How does a binder hold a surface where charged and oily side chains sit side by side? The site considered here, on single-stranded DNA-binding protein from Fusobacterium, has a helical stretch mixing glutamates and lysine with leucine and tyrosine, flanked by strands that carry aromatic rings. A binder has to cover the nonpolar parts without stranding the charges.

The target sequence: MNIVTLIGRLTKDPEVKFGNNGKAYARFTLAITRTLNKEEADFINCVAFGKTAELIGEYLKKGNKLGLVGRLQVGSYEKDGEKRLTTDVIVDYIEFLESKSESSTSNEGKKEISKKSEEIPYEDDDEFPF

The starting binder, a nanobody: EVQLVESGGGLVEAGGSLRLSCVASGLTGNVIKTAWFRQVPGQEREFVSHIRLKDGSTYYADSVKGRFTISRDNAKNAMYLQMNELKPDDTAVYYCAAKVVRRVSRRYLEIEDFWGQGTQVTVSS

Here is the predicted structure of the unmutated complex.
Amino acid sequence: MNIVTLIGRLTKDPEVKFGNNGKAYARFTLAITRTLNKEEADFINCVAFGKTAELIGEYLKKGNKLGLVGRLQVGSYEKDGEKRLTTDVIVDYIEFLESKSESSTSNEGKKEISKKSEEIPYEDDDEFPF
Amino acid sequence: EVQLVESGGGLVEAGGSLRLSCVASGLTGNVIKTAWFRQVPGQEREFVSHIRLKDGSTYYADSVKGRFTISRDNAKNAMYLQMNELKPDDTAVYYCAAKVVRRVSRRYLEIEDFWGQGTQVTVSS
């Protein structure tokens, strides 16, 4: 089982890019304050795909608070004869944790507190990327 | 009911131009992106272009880059695809699409995709 749950703030505006088929992906870094030392933070690299990436790019910016569930992906590459490890969290789904008083472009006509099943795609998007 | 209606398709000689239009009605959410796709019968639907409503940024498939231009008219709730230097390979049914975000709850947003019926573009050699 490989599950990661994070709550943190974006260190900068997320980078959203599109492949040749219009498929979105987003890279961002969360700053997560350590429980035992509030002056320290962990900086966790995250990657999202498809609809999740588009939501991140449309609604999140530097300093915004985000909750997510995903999984660790460890990769490696070699440069100058030296092996380097990379660690990314591949986002499965997100929760928007910003206050309503922040400028939001969503249709907030109704107050409703409910939890829905995650319908946001996993790391591999379906065949129809739009 | 959300409806996307394409128009402006037709027959044109190679090297010619066409302008496709897409008019949306019945939208009840926040539209974040509109796009054009095309499909030749028996083949998979191919991405052509999109435009983000937030900042107006555009993106094009390599096969049409430099020849096609996507644009938007917010006042008319309309999107356009200007197609220049048309080639026989551009012959397809062209579809307009829109991504609409709806807030489901305080913490959850959903994206719903809407598609038009398509308009035929035929480029003769």
């Amino acid at each position: 089982m490989n599950i990661v749950t994070l709550i943190g703030r974006l260190t900068k505006d997320p980078e959203v890019k599109f492949g040749n088929n219009g498929k979105a992906y987003a890279r961002f870094t969360l700053a997560i304050t350590r429980t035992l030392n509030k002056e320290e933070a962990d900086f966790i690299n995250c990657v999202a795909f498809g609809k999740t990436a588009e939501l991140i790019g449309e609604y999140l910016k530097k300093g915004n608070k985000l909750g997510l569930v995903g999984r660790l992906q460890v990769g490696s590459y070699e440069k100058d004869g030296e092996k380097r490890l990379t660690t990314d969290v591949i986002v499965d789904y997100i929760e928007f944790l910003e206050s309503k008083s922040e400028s939001s472009t969503s249709n907030e006509g109704k107050k409703e507190i409910s939890k829905k099943s995650e319908e946001i795609p996993y790391e591999d998007d379906d065949e129809f990327p739009f | 009911e959300v409806q996307l209606v394409e128009s402006g398709g037709g027959l044109v000689e190679a090297g010619g131009s066409l302008r496709l239009s897409c008019v949306a009605s019945g939208l009840t959410g926040n539209v974040i992106k509109t796009a054009w796709f095309r499909q030749v019968p028996g083949q998979e639907r191919e991405f052509v272009s999109h435009i983000r409503l937030k900042d107006g940024s555009t993106y094009y498939a390599d096969s049409v880059k430099g020849r096609f231009t996507i644009s938007r008219d917010n006042a008319k709730n309309a999107m356009y695809l200007q197609m220049n230097e048309l080639k026989p390979d551009d012959t397809a049914v062209y579809y307009c699409a829109a991504k609409v975000v709806r807030r489901v709850s305080r913490r959850y947003l959903e994206i719903e995709d809407f598609w038009g019926q398509g308009t035929q573009v035929t480029v003769s050699s």

Nothing here has been measured; all structures and outcomes are predictions. Numbering runs sequentially along each chain, not by an antibody scheme. Each step mutates the binder and is compared with the template, the best design so far.

Q: The first step is R107Y/Y108F/L109Y, in CDR3. Arg107 forms a salt bridge with target Glu95, Tyr108 hydrogen-bonds to the same glutamate, and Leu109 rests on target Leu55, Tyr59 and Phe96. Is this variant going to bind worse?

A: Yes, worse, by prediction, and it cannot be placed reliably on the target. Removing both polar partners of Glu95 may be costly, as may crowding the site of Leu109. The template stays.

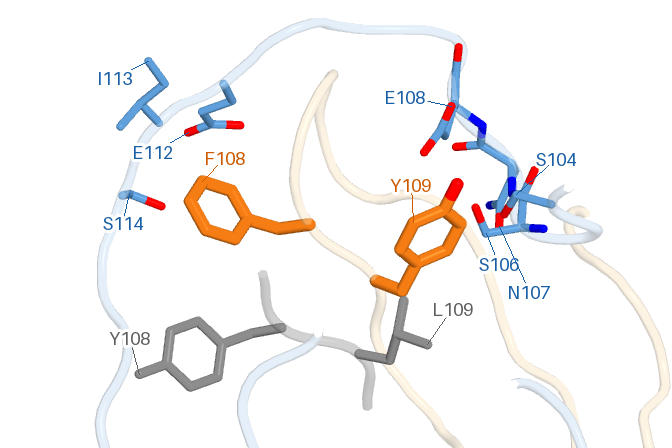
L109Y and Y108F overlaid on the earlier pose near target Ser104, Asn107 and Ile113, with old side chains gray, new ones orange and target residues blue. The close-ups each come from a single predicted structure, whose polar contacts are dashed; the text counts only contacts that most of the models share.

Q: In CDR2, Arg52 lies against target Phe18 and pairs with target Glu58. Is binding preserved with R52Y?

A: No, predicted binding is reduced, and the pose becomes uncertain. Tyrosine could still cover a ring but cannot form a salt bridge, so the charge probably matters.

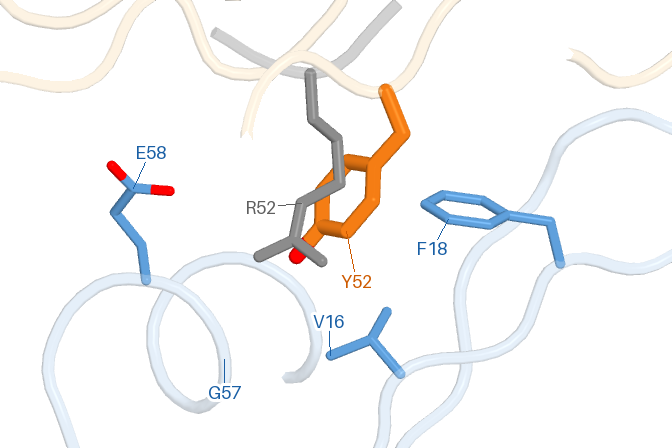
R52Y with target Phe18, Gly57 and Glu58.

Q: Lys99 touches target Glu54 and the terminal Phe130, Tyr108 engages target Glu95, and Asp113 also meets Phe130. In what direction, if any, would K99R/Y108K/D113Y move binding?

A: Downward, the prediction says. No dependable complex emerges, so contacts cannot explain the loss, although positions 99 and 113 both gain bulk beside the same target residue.

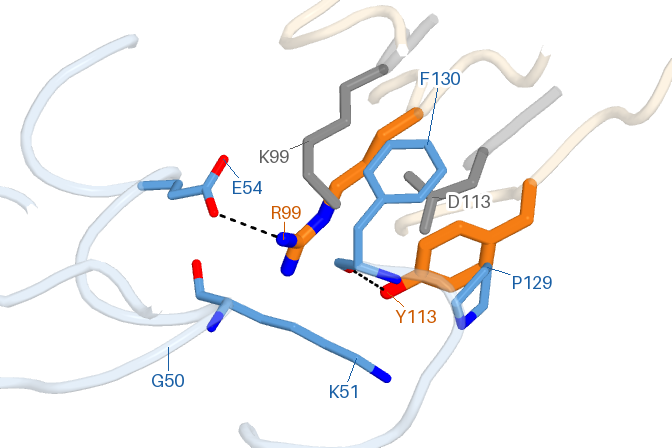
K99R and D113Y with target Lys51, Glu54 and Phe130.

Q: Consider V104G/S105D/D113Q in CDR3. Val104 grazes target Lys116, Ser105 has no lasting partner, and Asp113 sits against target Phe130. Is it worth it?

A: Probably not; binding is predicted to fall, with no settled pose. Glycine may loosen the loop, or the rearranged charges may suit it less. The starting design remains the template.

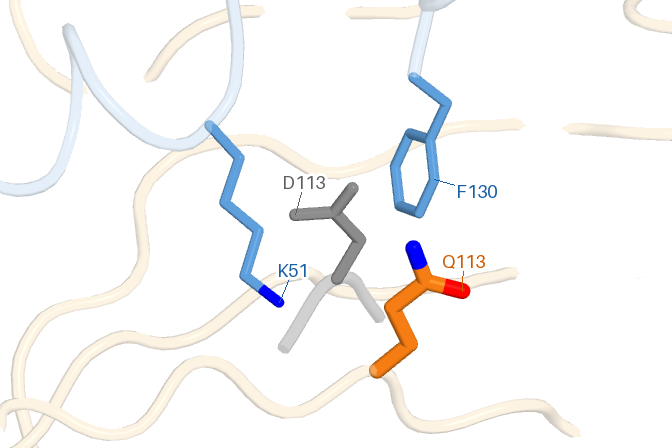
D113Q with target Lys51 and Phe130.

Q: Lys99 packs against target Glu54 and Phe130 and hydrogen-bonds to the Phe130 backbone. Is the K99L variant going to bind worse?

A: No, far better, according to the prediction. Leu99 keeps the Glu54 contact while the binder shifts. It no longer touches Phe130, nor do the binder's Lys33, Ala35 and Phe37, and Asp113 gains a salt bridge to target Lys51. Leucine plausibly fits against the helix without bringing a positive charge near Lys51, and the grip on the target's tail appears dispensable. K99L enters the template.

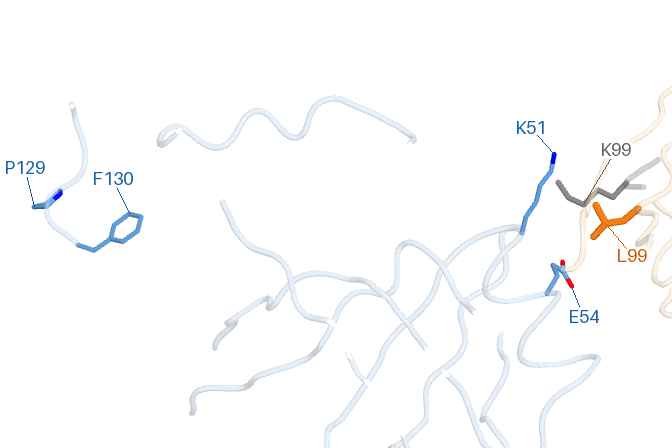
K99L with target Lys51, Glu54 and Phe130.

Q: Ile32 in CDR1 leans on target Glu58, Ile111 covers target Lys51 and Leu55, and Asp113 now pairs with Lys51. Is binding preserved with I32L/I111Y/D113P?

A: No, it is predicted to drop sharply, and the binder has no trustworthy placement. Proline removes the salt bridge and constrains the backbone, while tyrosine may be too large against the helix. Either could be responsible.

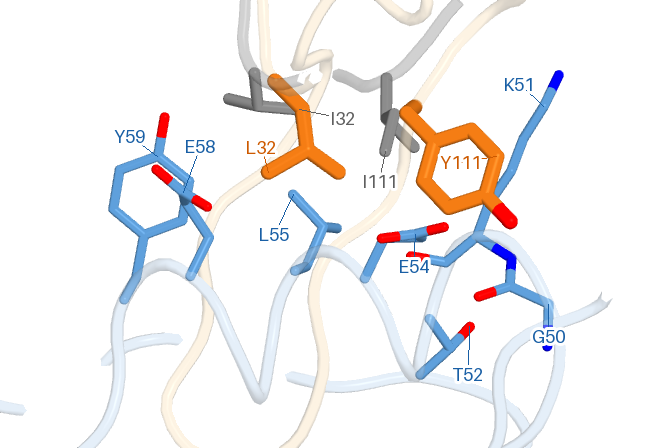
I111Y and I32L overlaid on the earlier pose, with target Lys51, Leu55 and Glu58.

Q: Lys33 pairs with target Glu54. The binder's Tyr59, in CDR2, lies on target Phe18 and Gly19 and hydrogen-bonds to their backbone, while Arg103 brushes target Thr105 and Ser106. Which way, if any, would K33H/Y59S/R103Y move binding?

A: Steeply downward in the prediction, leaving the pose in doubt. Histidine is mostly neutral and serine is too small to replace a ring, so both a charge pair and a packing surface are probably lost.

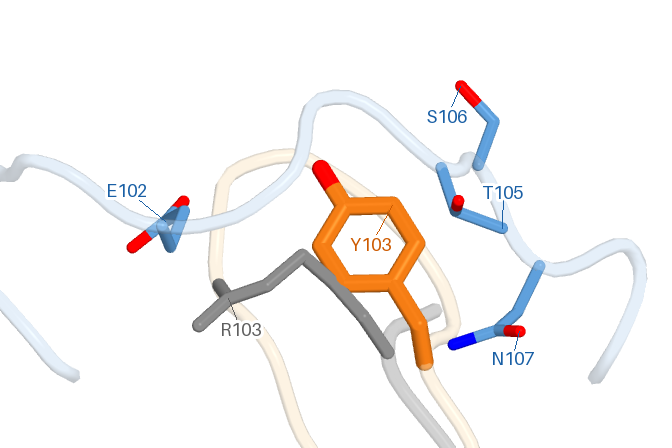
R103Y overlaid on the earlier pose, with target Glu102, Thr105 and Ser106.

Q: Consider T34M/K54R/I111L. Thr34 makes no regular target contact, Lys54 packs against target Glu58 and hydrogen-bonds to its backbone, and Ile111 rests on target Lys51 and Leu55. Is it worth it?

A: Probably, yes; a gain in binding is predicted. Arg54 keeps the lysine's contacts and adds a salt bridge to Glu58, Leu111 also reaches target Glu54, and Met34 stays clear of the target. The pose shifts, and Val101 leaves target Leu55. Arginine's broad charged tip and leucine's different branching may both fit the helix better, though neither is tested alone. All three mutations join the template.

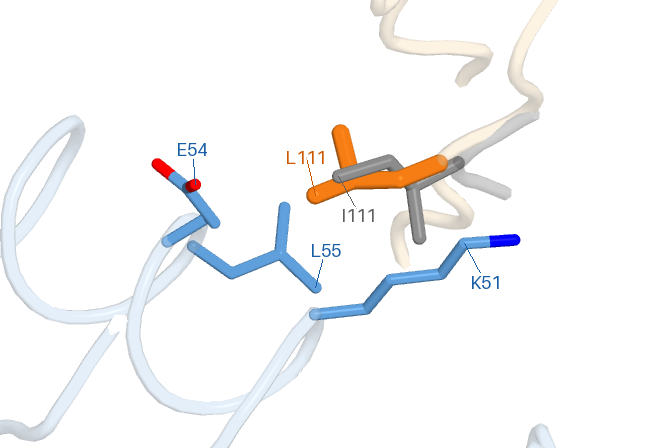
I111L with target Lys51, Glu54 and Leu55, the old binder overlaid on the new pose.

Q: His50 touches target Phe18, the binder's Tyr59 covers target Phe18 and Gly19, and Val104 has no steady partner. Is the H50Y/Y59M/V104T variant going to bind worse?

A: Yes, much worse by prediction, with no reliable pose. Enlarging one ring and trading the other for a flexible chain may spoil the fit around Phe18.

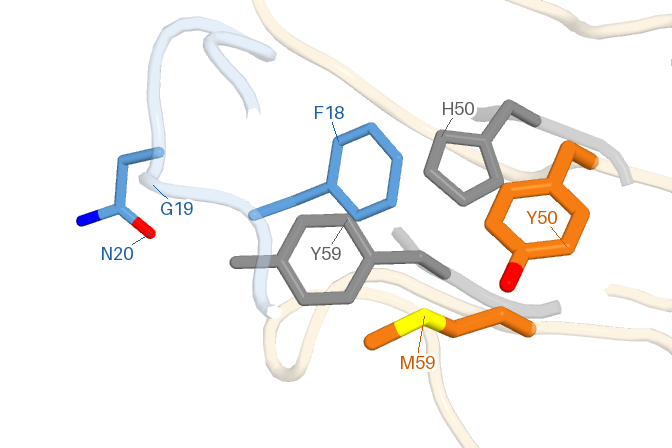
Y59M and H50Y with target Phe18, Gly19 and Asn20.

Q: Val101 in CDR3 packs against the target's Tyr59. Is binding preserved with V101D?

A: No, predicted binding is greatly reduced. In a shifted pose, Asp101 still touches that tyrosine and even hydrogen-bonds to it. The bond probably cannot repay the cost of stripping water from a carboxylate, especially beside an acidic helix.

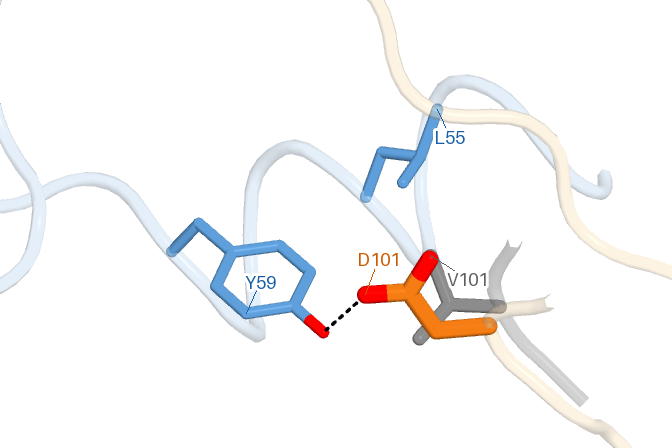
V101D with target Leu55 and Tyr59.

Q: Ile32 rests on target Glu58, Arg52 pairs with it, and Leu109 sits among target Leu55, Tyr59 and Phe96. In what direction, if any, would I32Q/R52S/L109G move binding?

A: Far downward, as modelled, and no convincing complex forms. Glycine would leave the hydrophobic patch uncovered and serine would remove a salt bridge, but their shares cannot be separated.

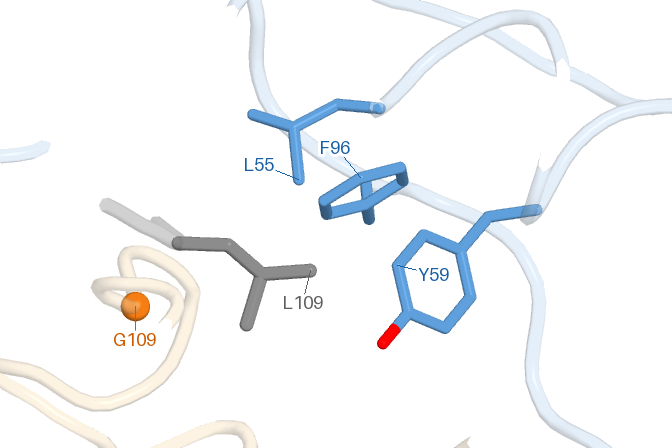
L109G with target Leu55, Tyr59 and Phe96.

Q: The binder's Tyr59 packs and hydrogen-bonds along target Phe18 and Gly19. Is Y59D worth making?

A: Probably not; binding is expected to fall. Asp59 only skims Phe18, and although the binder moves and Arg52 gains a salt bridge to target Glu54, that does not compensate. This single mutation suggests that the strand prefers a broad, uncharged surface.

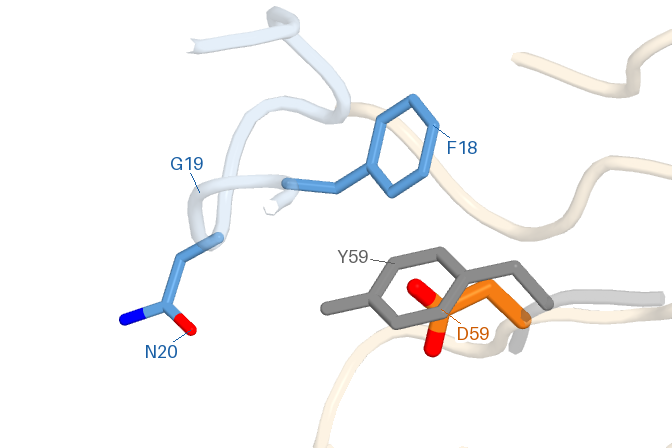
Y59D with target Phe18, Gly19 and Asn20.

Q: Arg54 grips target Glu58 by side chain and backbone, Tyr108 lies on target Glu95 and Pro121, and Glu110 is just within reach of Pro121. Is the R54K/Y108R/E110S variant going to bind worse?

A: No, about equally, the prediction says. With the pose shifted, Lys54 hardly reaches Glu58, Arg108 packs on target Tyr93 and Glu95, and Ser110 grazes target Leu55. Arg107 loses its packing and salt bridge with Glu95. Gains and losses may cancel, and the template is unchanged.

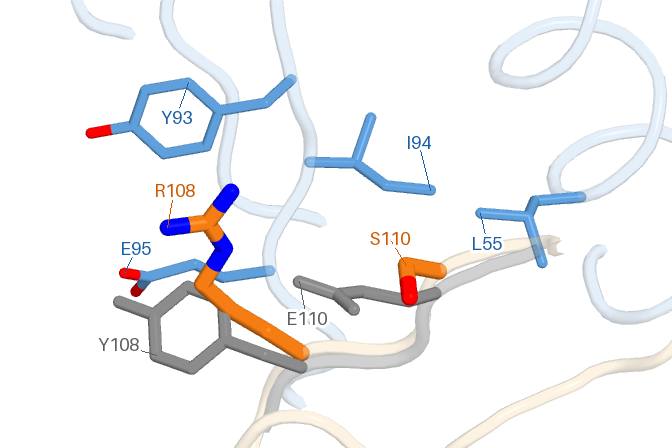
Y108R and E110S with target Leu55, Tyr93 and Glu95, the old binder overlaid on the new pose.

Q: Leu99 touches target Glu54, Val101 touches target Tyr59, and Arg103 has no persistent contact. Is binding preserved with L99I/V101I/R103G?

A: No, a large reduction is predicted. Ile99 loses Glu54, Ile101 moves to target Leu55, and Gly103 touches nothing steadily. As the binder shifts, Arg54 stops packing on target Glu58 and bonds to the target's Gly57 backbone, while Arg106 meets target Tyr122. Hydrophobicity alone seems insufficient at 99 and 101, where shape may matter, although glycine could also unsettle the loop.

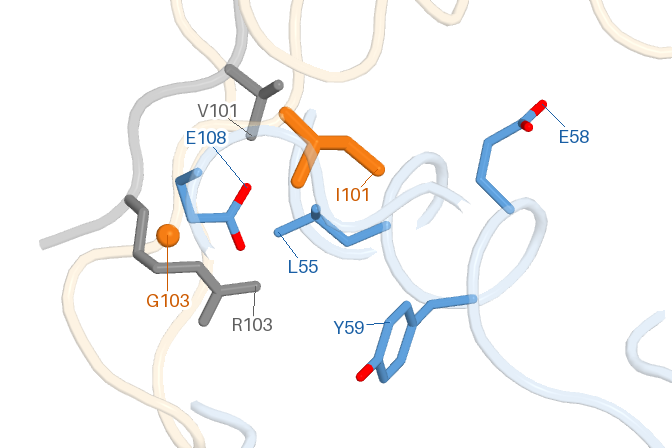
V101I and R103G with target Leu55, Glu58 and Tyr59.

Q: Arg54 holds target Glu58, Asp55 has no regular partner, and Leu111 spans target Lys51, Glu54 and Leu55. Which way, if any, would R54K/D55N/L111I move binding?

A: Downward, by prediction. Lys54 lacks the salt bridge, Ile111 no longer reaches Glu54, and Asn55 stays unengaged. The shifted pose brings the binder's Asn30, Lys33 and Val101 new contacts with the helix, evidently not enough. Since this step undoes two adopted mutations, it supports Arg54 and Leu111 together without separating them.

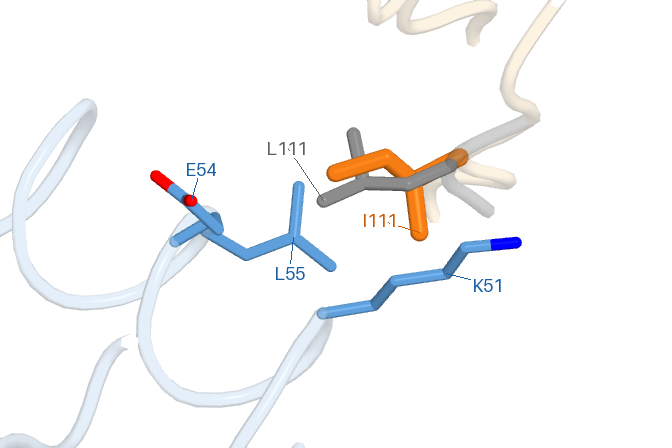
L111I with target Lys51, Glu54 and Leu55, the old binder overlaid on the new pose.

Q: Consider Y59P/L99Y/R107Y. The binder's Tyr59 covers target Phe18 and Gly19, and Leu99 meets target Glu54. Arg107 packs on target Glu95 and Leu97, pairs with Glu95, and bonds backbone to backbone with target Phe96. Is it worth it?

A: Probably not; weaker binding is predicted. Pro59 scarcely touches Phe18, Tyr99 has no steady partner, and Tyr107 keeps the packing and backbone bond but not the salt bridge. The pose changes, bringing Arg52 onto Phe18 and adding contacts from Asp62 and Val101, but these seemingly fail to offset the losses.

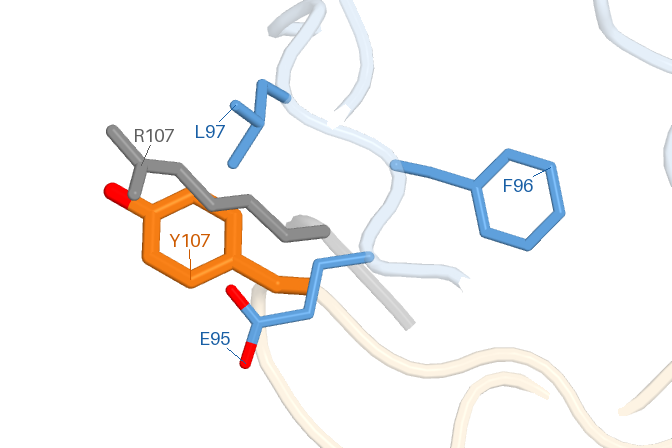
R107Y with target Glu95, Phe96 and Leu97, the old binder overlaid on the new pose.

Q: The binder's Tyr59 packs and hydrogen-bonds on target Phe18 and Gly19, Tyr108 rests on target Glu95 and Pro121, and Glu112 has no lasting contact. Is the Y59F/Y108R/E112D variant going to bind worse?

A: No, better, in the prediction. Phe59 keeps the packing without the hydrogen bonds, Arg108 lies on target Tyr93 and Glu95, and Asp112 brushes target Lys51. The pose shifts, and Arg54 loses its packing on target Glu58. The ring at 59 thus seems to matter more than its hydroxyl. Arginine may suit an aromatic and acidic patch, but Y108R brought no net gain in other company, so no single mutation earns the credit. All three are carried forward.

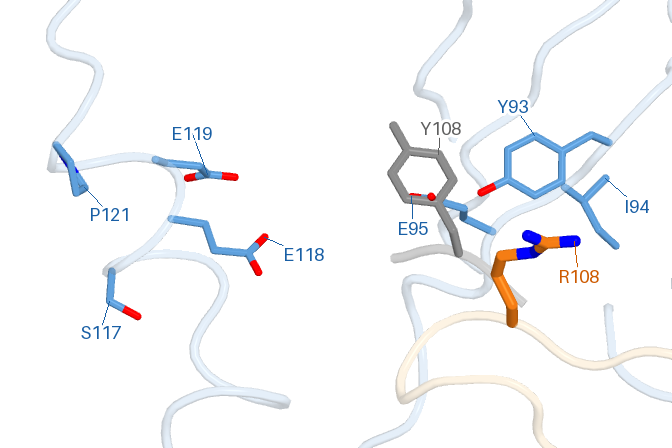
Y108R with target Tyr93, Ile94 and Glu95.

The best design overall carries T34M/K54R/Y59F/K99L/Y108R/I111L/E112D. It is predicted to bind far better than the start, with a confidently modelled interface.

Its sequence: EVQLVESGGGLVEAGGSLRLSCVASGLTGNVIKMAWFRQVPGQEREFVSHIRLRDGSTFYADSVKGRFTISRDNAKNAMYLQMNELKPDDTAVYYCAALVVRRVSRRRLELDDFWGQGTQVTVSS

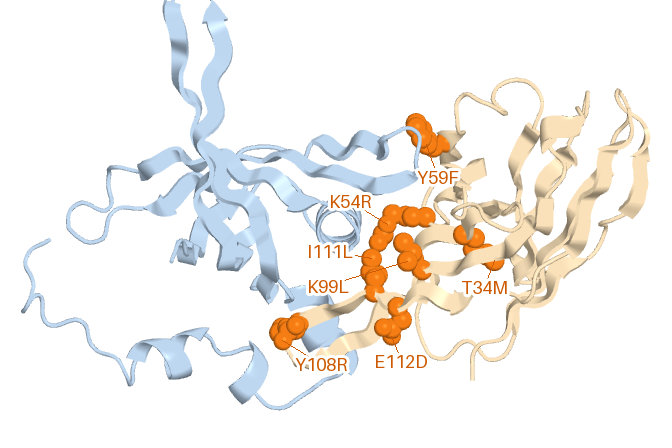
The final complex, with the target pale blue, the binder pale orange and side chains that differ from the start as orange spheres.

What does this target want from a binder? Along the helix, the predictions favor well-fitted aliphatic side chains: Leu99 on target Glu54, Val101 on target Tyr59, Leu109 among target Leu55, Tyr59 and Phe96, and Leu111 across target Lys51, Glu54 and Leu55. Around these they favor complementary charges, with Lys33 facing target Glu54, Arg52 and Arg54 facing target Glu58, and Asp113 facing target Lys51. On the strands, they favor a ring at binder position 59, beside His50, over target Phe18, while Arg107 bonds to the target's Phe96 backbone and Arg108 covers target Tyr93 and Glu95.

The clearest things to avoid, from single mutations, are aspartate at binder positions 59 and 101, tyrosine in place of Arg52, and lysine at 99. Combined mutations also caution, less firmly, against resizing the leucines at 99, 109 and 111 or removing the charge at 33 or 113.